# Substitutions in a minibinder against mannose-6-phosphate isomerase

The binder covers a largely hydrophobic face of β-strands on bacterial mannose-6-phosphate isomerase, bordered by loops carrying polar and charged side chains. It is a minibinder of 67 residues in three helices.

Target sequence: MTHPINIDEKFSKFSEHWRPKIVAQLNGQDFKLAKIKGEYPFHAHQGEDEMFFCWKGEFILDFEAGESVPVKAGECIVVPKGIRHRPRADEECHIFLIEPQGVKNNGDAVVDAVYDAPMGEWV

Starting binder: GKVKQKTFDEMAELSDAELYEYTYRVIEEQTRALGKTDEEIDAMATTAAQVMMMVIESERERRRAAQ

In silico complex, binder last:
Amino acid sequence: MTHPINIDEKFSKFSEHWRPKIVAQLNGQDFKLAKIKGEYPFHAHQGEDEMFFCWKGEFILDFEAGESVPVKAGECIVVPKGIRHRPRADEECHIFLIEPQGVKNNGDAVVDAVYDAPMGEWV
Amino acid sequence: GKVKQKTFDEMAELSDAELYEYTYRVIEEQTRALGKTDEEIDAMATTAAQVMMMVIESERERRRAAQ
């Protein structure tokens, strides 16, 4: 049974910062929502690229090499694997993350297990 | 030249095909600049476009309800 995803409704269901929540999985990737405020530690993902989208507000992506890139609502940025970075936001910012599922060898199989229906048409 | 990124209001005005193509090109440009293979680029850009289709439909419905 398929139900549409309402992004704002999903955001209304949690208040934690820096705790991403999965709302869908497709093509071996997790689609996650997160609320962020303040500064996260510099870190890198050695095995995966990560896509950041800004939903509401704005955040800054600091790179350890010295660059800082502002990301405003509607914008996205890809962070390649192995690149140390730190998201930060002065005020609470709502973002999406798209990144490979945590299953080591087969995101395809996990995608099949987590979706109720194959068709993604929303309301 | 980089693809200029749009606001969600601007994206909500695009047709489905235009929104898919726009999002695909934004990710394609960034991933190609990072030296990803054509296969990697297509996988990432396709996924991002599919996610944006889900996201923008919610925004389109909100705008219709406000009219």

All structures and changes in binding here are computed predictions, with nothing measured in the lab. Each mutant is made from the current lead, initially the starting binder, and compared with it.

## 1. L34D

How would you characterise the impact of L34D on the bound state? It is predicted to be destabilised. L34, on helix 2, rests against target V78 and P80. Aspartate keeps only the P80 contact and sits near target D49, so lost packing and charge repulsion probably both contribute.

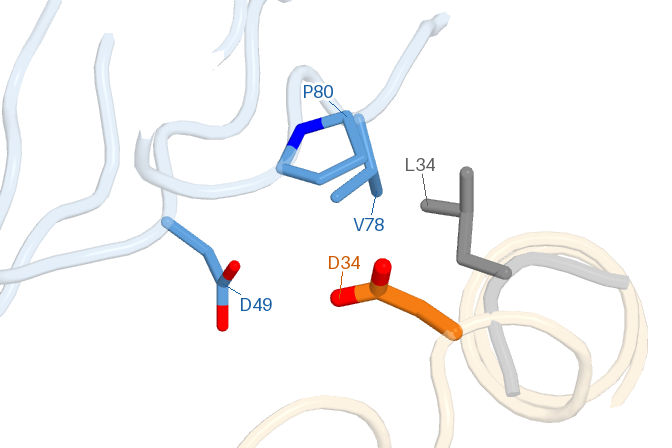
L34D, with the old side chain gray, the new one orange, and target D49, V78 and P80 blue. Here and below, any dashes link polar atoms that lie close in one sampled model; the discussion ignores those that don't recur across predictions.

## 2. V51W/S58T

Does V51W/S58T leave binding unchanged? No, predicted binding drops sharply. On helix 3, V51 nestles among target L26, F31 and I98, while S58 grazes target N6 and I7. The mutant cannot be placed reliably. Tryptophan may be too bulky for valine's site, though neither substitution is tested alone.

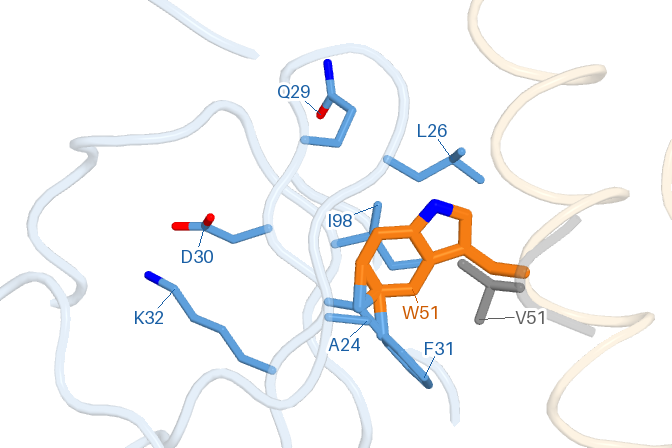
V51W among target L26, F31 and I98.

## 3. R62K

Could R62K weaken the interaction with the target? Unlikely; it is predicted to strengthen it. R62, on helix 3, has no lasting partner, whereas lysine forms a salt bridge with target D8. Binder M54 also trades target F31 for T2 and gains a backbone hydrogen bond with target I5. These gains plausibly outweigh binder E59 approaching the like-charged D8. This mutant becomes the current lead.

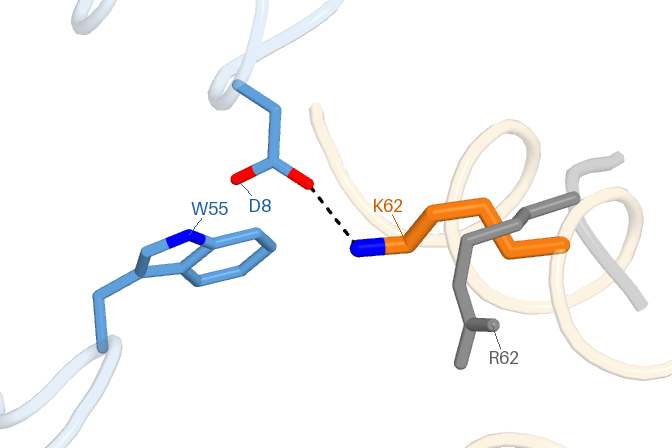
R62K with target D8 and W55.

## 4. F8I

What does F8I do to the bound state? Its predicted stability is about the same. On helix 1, isoleucine meets target W55, A73 and G74 just as phenylalanine does, suggesting that the ring is dispensable. Binder M54 shifts from target T2 and I5 back to F31. The current lead stays.

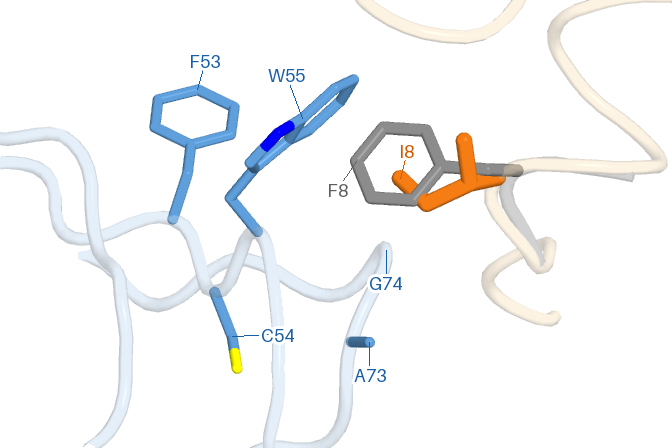
F8I beside target W55, A73 and G74.

## 5. M11D/M54N

Does M11D/M54N leave binding unchanged? No, modelled binding falls steeply. M11, on helix 1, covers target G74, and M54, on helix 3, lies against target T2 and I5. No dependable bound arrangement emerges for the mutant. Burying polar groups at these packing sites may be costly, but their effects cannot be separated.

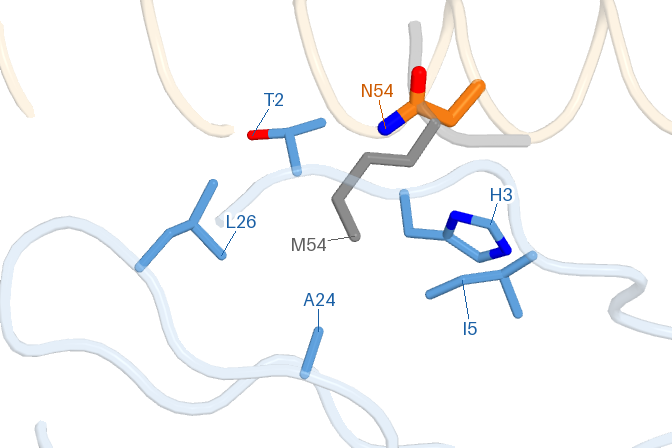
M54N laid onto the current lead's pose, near target T2, I5 and A24.

## 6. M54F

Could M54F weaken the interaction? Yes, the prediction is much weaker binding. Phenylalanine touches target P4, I5 and F31, but the T2 contact and backbone hydrogen bond to I5 disappear. Binder Q30 and V55 also stop packing against target V78 and I7, respectively. The rigid ring may disturb a fit that flexible methionine allows.

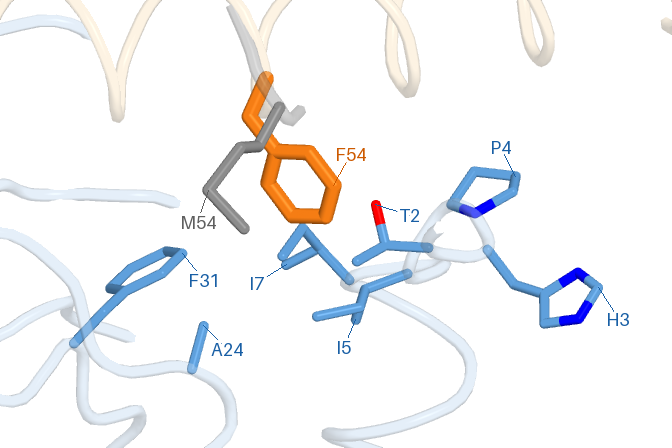
M54F among target T2, P4, I5 and F31.

## 7. M54Q

How does M54Q affect the bound state? It is destabilised in the model. Glutamine only brushes target I5 and A24, giving up methionine's packing and backbone hydrogen bond, and binder Q30 loses its packing against target V78. Since glutamine is similar in length, the site appears to need hydrophobicity as well as flexibility.

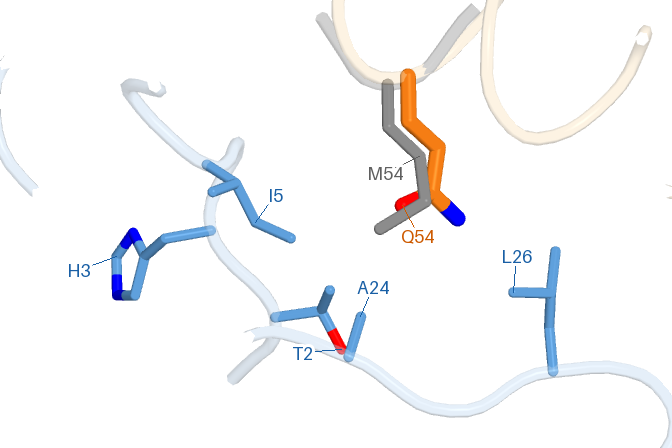
M54Q near target T2, I5 and A24.

## 8. Q5I/K36N

Is binding unchanged by Q5I/K36N? No, it is predicted to fall greatly. Both positions lie in binder loops: Q5 contacts target E75 and hydrogen-bonds to the C76 backbone, while K36 pairs with target D49. The mutant has no trustworthy pose. Isoleucine lacks the amide and asparagine the charge, so either or both may remove an anchor.

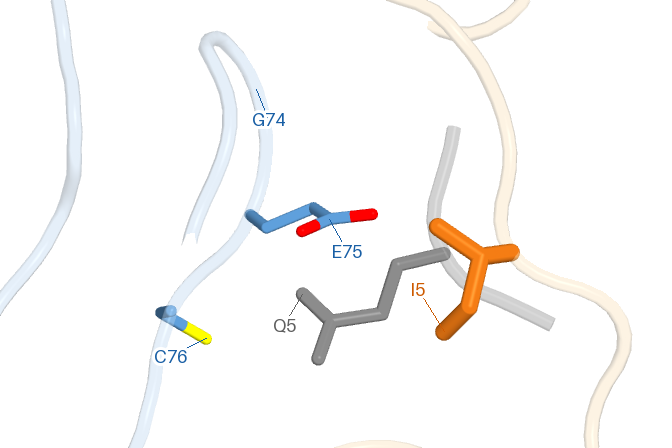
Q5I beside target G74, E75 and C76.

## 9. F8G/E59R

Could F8G/E59R weaken the interaction? Yes, a large loss is predicted. F8 and helix 3's E59 both lean on target W55, and the mutant's placement is too uncertain to show new contacts. Arginine might relieve repulsion from target D8, but glycine removes a packing side chain and may loosen helix 1. Neither substitution can be blamed alone.

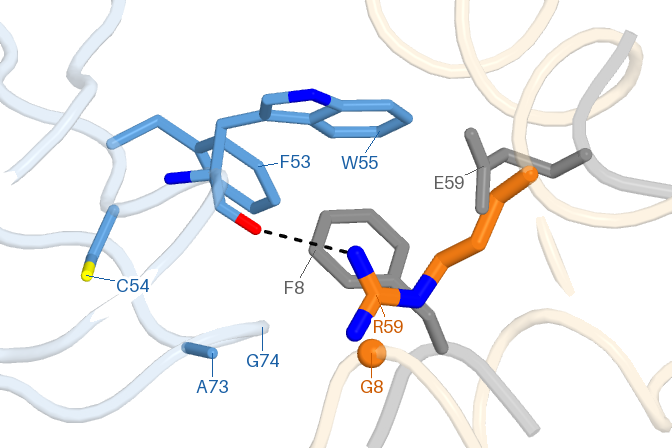
F8G/E59R with target W55, A73 and G74.

## 10. E39A

How would you describe the effect of E39A on the bound state? It is essentially unaltered in the prediction. Neither side chain at this helix 3 position makes sustained contact with the target, which probably explains the tolerance. The substitution is not kept.

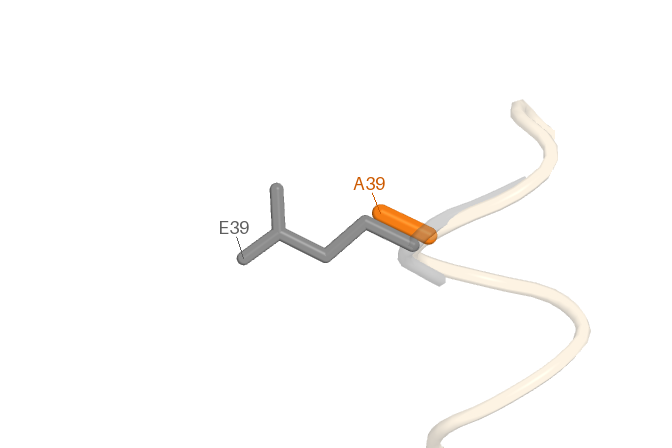
E39A, with no target residue close enough to draw.

## 11. K36M

Does K36M leave binding unchanged? No, computed binding goes down. Methionine lies against target D49 and P80 but cannot form lysine's salt bridge, and binder E40 now sits near the acidic D49. Binder M54 also loses its contact with target T2 and hydrogen bond to I5. Packing seems a poor replacement for positive charge here.

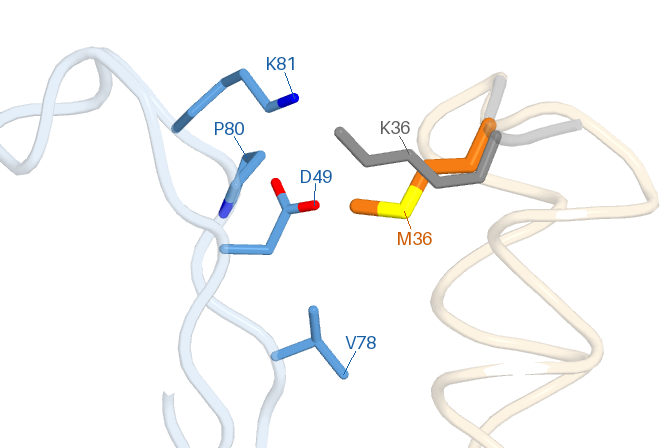
K36M near target D49 and P80.

## 12. A43N/S58G

Could A43N/S58G weaken the interaction? Unlikely; stronger binding is predicted. On helix 3, A43 hardly reaches target Q29, whereas asparagine hydrogen-bonds to it and to the target N27 backbone. Position 58 stays in glancing contact, while binder F8 and E57 gain packing against target C54 and P4, respectively. Binder E40 approaches target D49, a possible cost. The new hydrogen bonds offer a plausible explanation, but the gain belongs to the pair. Both join R62K in the current lead.

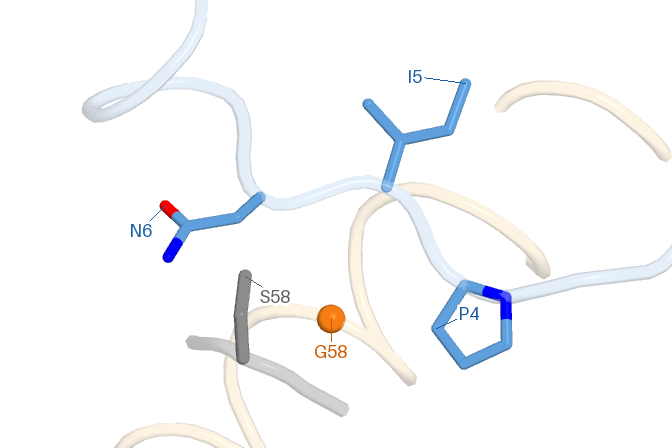
S58G beside target P4, I5 and N6.

## 13. E57R

What is the impact of E57R on the bound state? It is predicted to stay much the same. On helix 3, arginine retains glutamate's packing against target P4 and adds hydrogen bonds to T2. Bonds to a potentially mobile chain end may be worth little. The current lead stays.

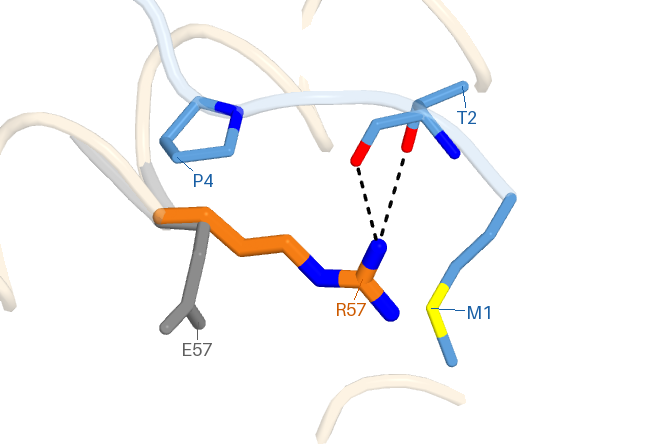
E57R with target M1, T2 and P4.

## 14. M11Q/E57R

Does M11Q/E57R leave binding unchanged? No, predicted binding declines. Q11 replaces packing against target G74 with a hydrogen bond to its backbone, and R57 still touches target P4. Binder N43 loses its bond to target N27. Since E57R alone changes little, M11Q is the likelier cause, perhaps through lost hydrophobic contact.

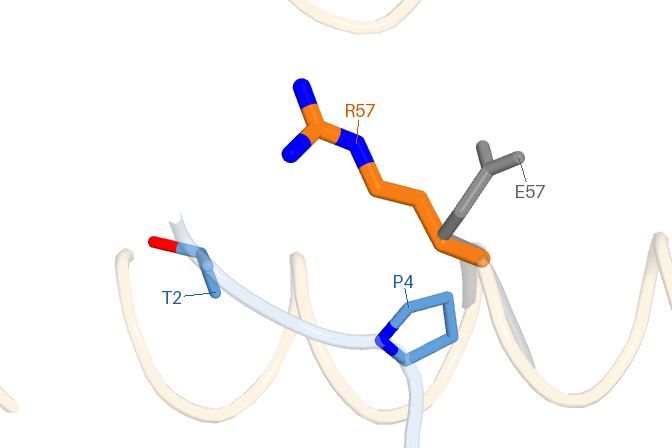
E57R near target T2 and P4.

## 15. M11I/N43H

Could M11I/N43H weaken the interaction? Yes, it is expected to. I11 still covers target G74, and H43 keeps the hydrogen bond to the target N27 backbone but loses the one to Q29. Binder F8 and E57 lose target C54 and P4, respectively. The missing bond or isoleucine's branched shape could be responsible.

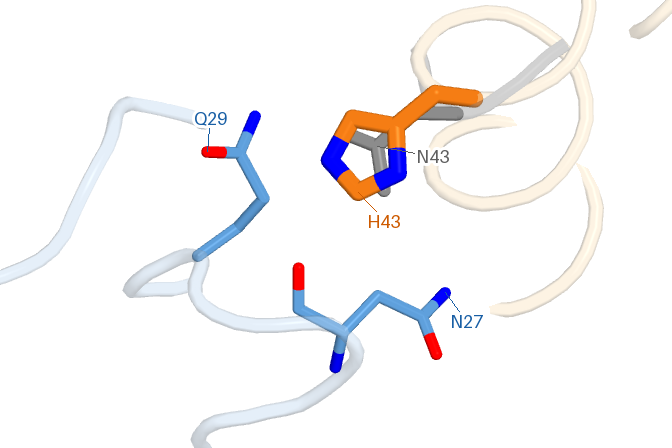
N43H beside target N27 and Q29.

## 16. T23V/E57R

How does T23V/E57R affect the bound state? Its modelled stability hardly changes. Position 23, on helix 2, has no persistent target contact before or after. R57 keeps target P4 and bonds to the T2 backbone, again without evident benefit. Neither substitution is carried forward.

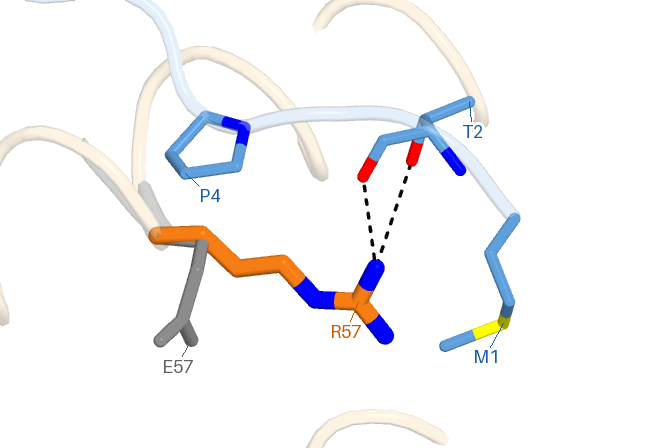
E57R beside target M1, T2 and P4.

## 17. T7S/Y20F

Does T7S/Y20F leave binding unchanged? Yes, predicted binding is about the same. Loop residue T7 skims target A73 and G74, and serine skims only A73. Position 20, on helix 2, engages the target with neither ring. These conservative substitutions seem too peripheral to matter and are not kept.

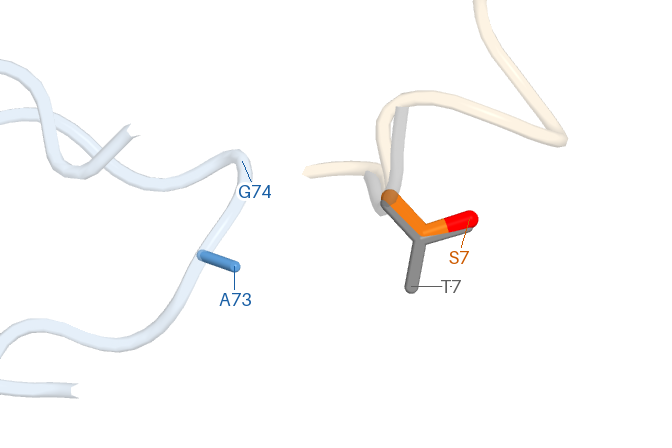
T7S near target A73 and G74.

## 18. F8I/T23V

Could F8I/T23V weaken the interaction? Unlikely; it is predicted to stay similar. I8 gives up target C54 and A73 but holds W55 and G74, which may suffice, and V23 finds no partner. Binder A48 and M52 gain contacts with target F53 and F96, respectively, yet the current lead stays.

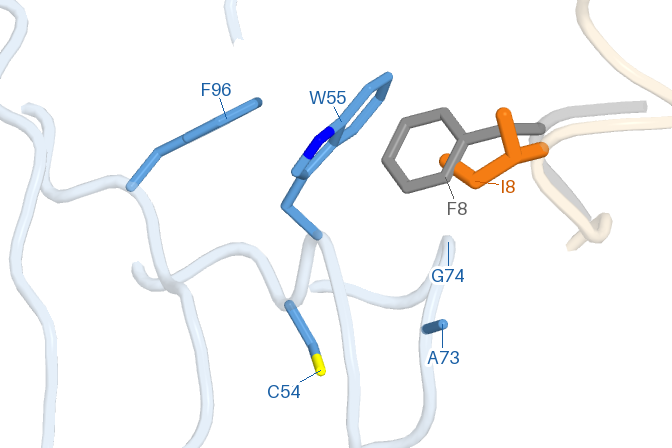
F8I among target C54, W55, G74 and F96.

## 19. F8I

How would you characterise the impact of F8I alone, now that the current lead carries A43N/S58G? The predicted bound state is essentially unaltered. Isoleucine again loses target C54 and A73 while retaining W55 and G74, suggesting that a smaller hydrophobic side chain is enough. It is not adopted.

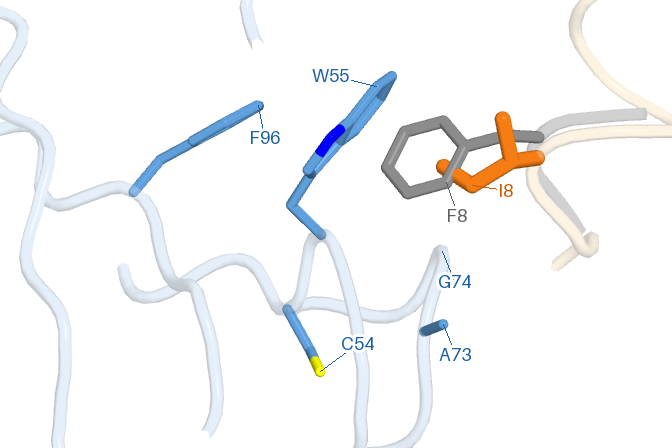
F8I with target C54, W55, A73 and G74.

## The resulting design

The best design is mutant 12, which carries A43N/S58G/R62K relative to the start. It is predicted to bind far better than the starting binder, with a confidently modelled interface.

Final binder: GKVKQKTFDEMAELSDAELYEYTYRVIEEQTRALGKTDEEIDNMATTAAQVMMMVIEGEREKRRAAQ

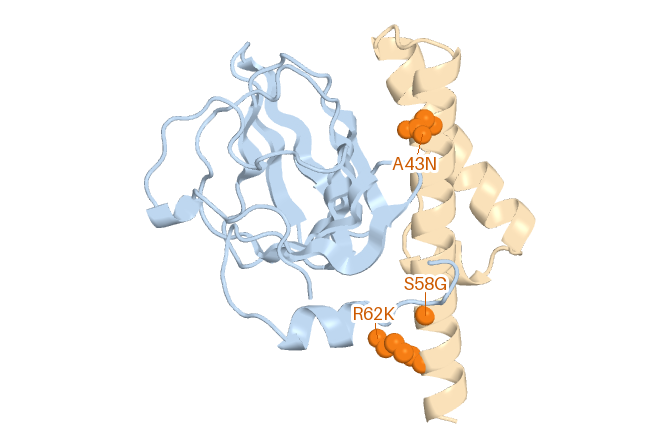
The whole final complex, with the target pale blue, the binder pale orange and the side chains that differ from the start as orange spheres.

## What this target wants from a binder

The predictions favour a hydrophobic centre. Binder V51, M52 and V55 cover target L26, F31, F53, W55, F96 and I98, while binder I27, T31, L34 and M44 cover target M51, V78 and P80. Of these binder positions, only 34 and 51 are varied, so the others' roles rest on modelled contacts. Binder position 54 prefers methionine to phenylalanine or glutamine, and position 8 accepts phenylalanine or isoleucine. Methionine is the safest choice at 11, although its replacements all come paired with other substitutions.

Around the rim, the predictions favour matched polar partners: lysines at binder 36 and 62 for target D49 and D8, and asparagine at 43 for target N27 and Q29, together with glycine at binder 58. Binder Q5 and Q30 supply hydrogen bonds to the target backbone.

They disfavour an acid at binder 34 or loss of the charge at 36, both near target D49. Paired substitutions also caution against great bulk at binder 51, glycine at 8 and isoleucine at 5. Extra hydrogen bonds to target T2, and the substitutions tried away from the interface, bring no clear predicted gain.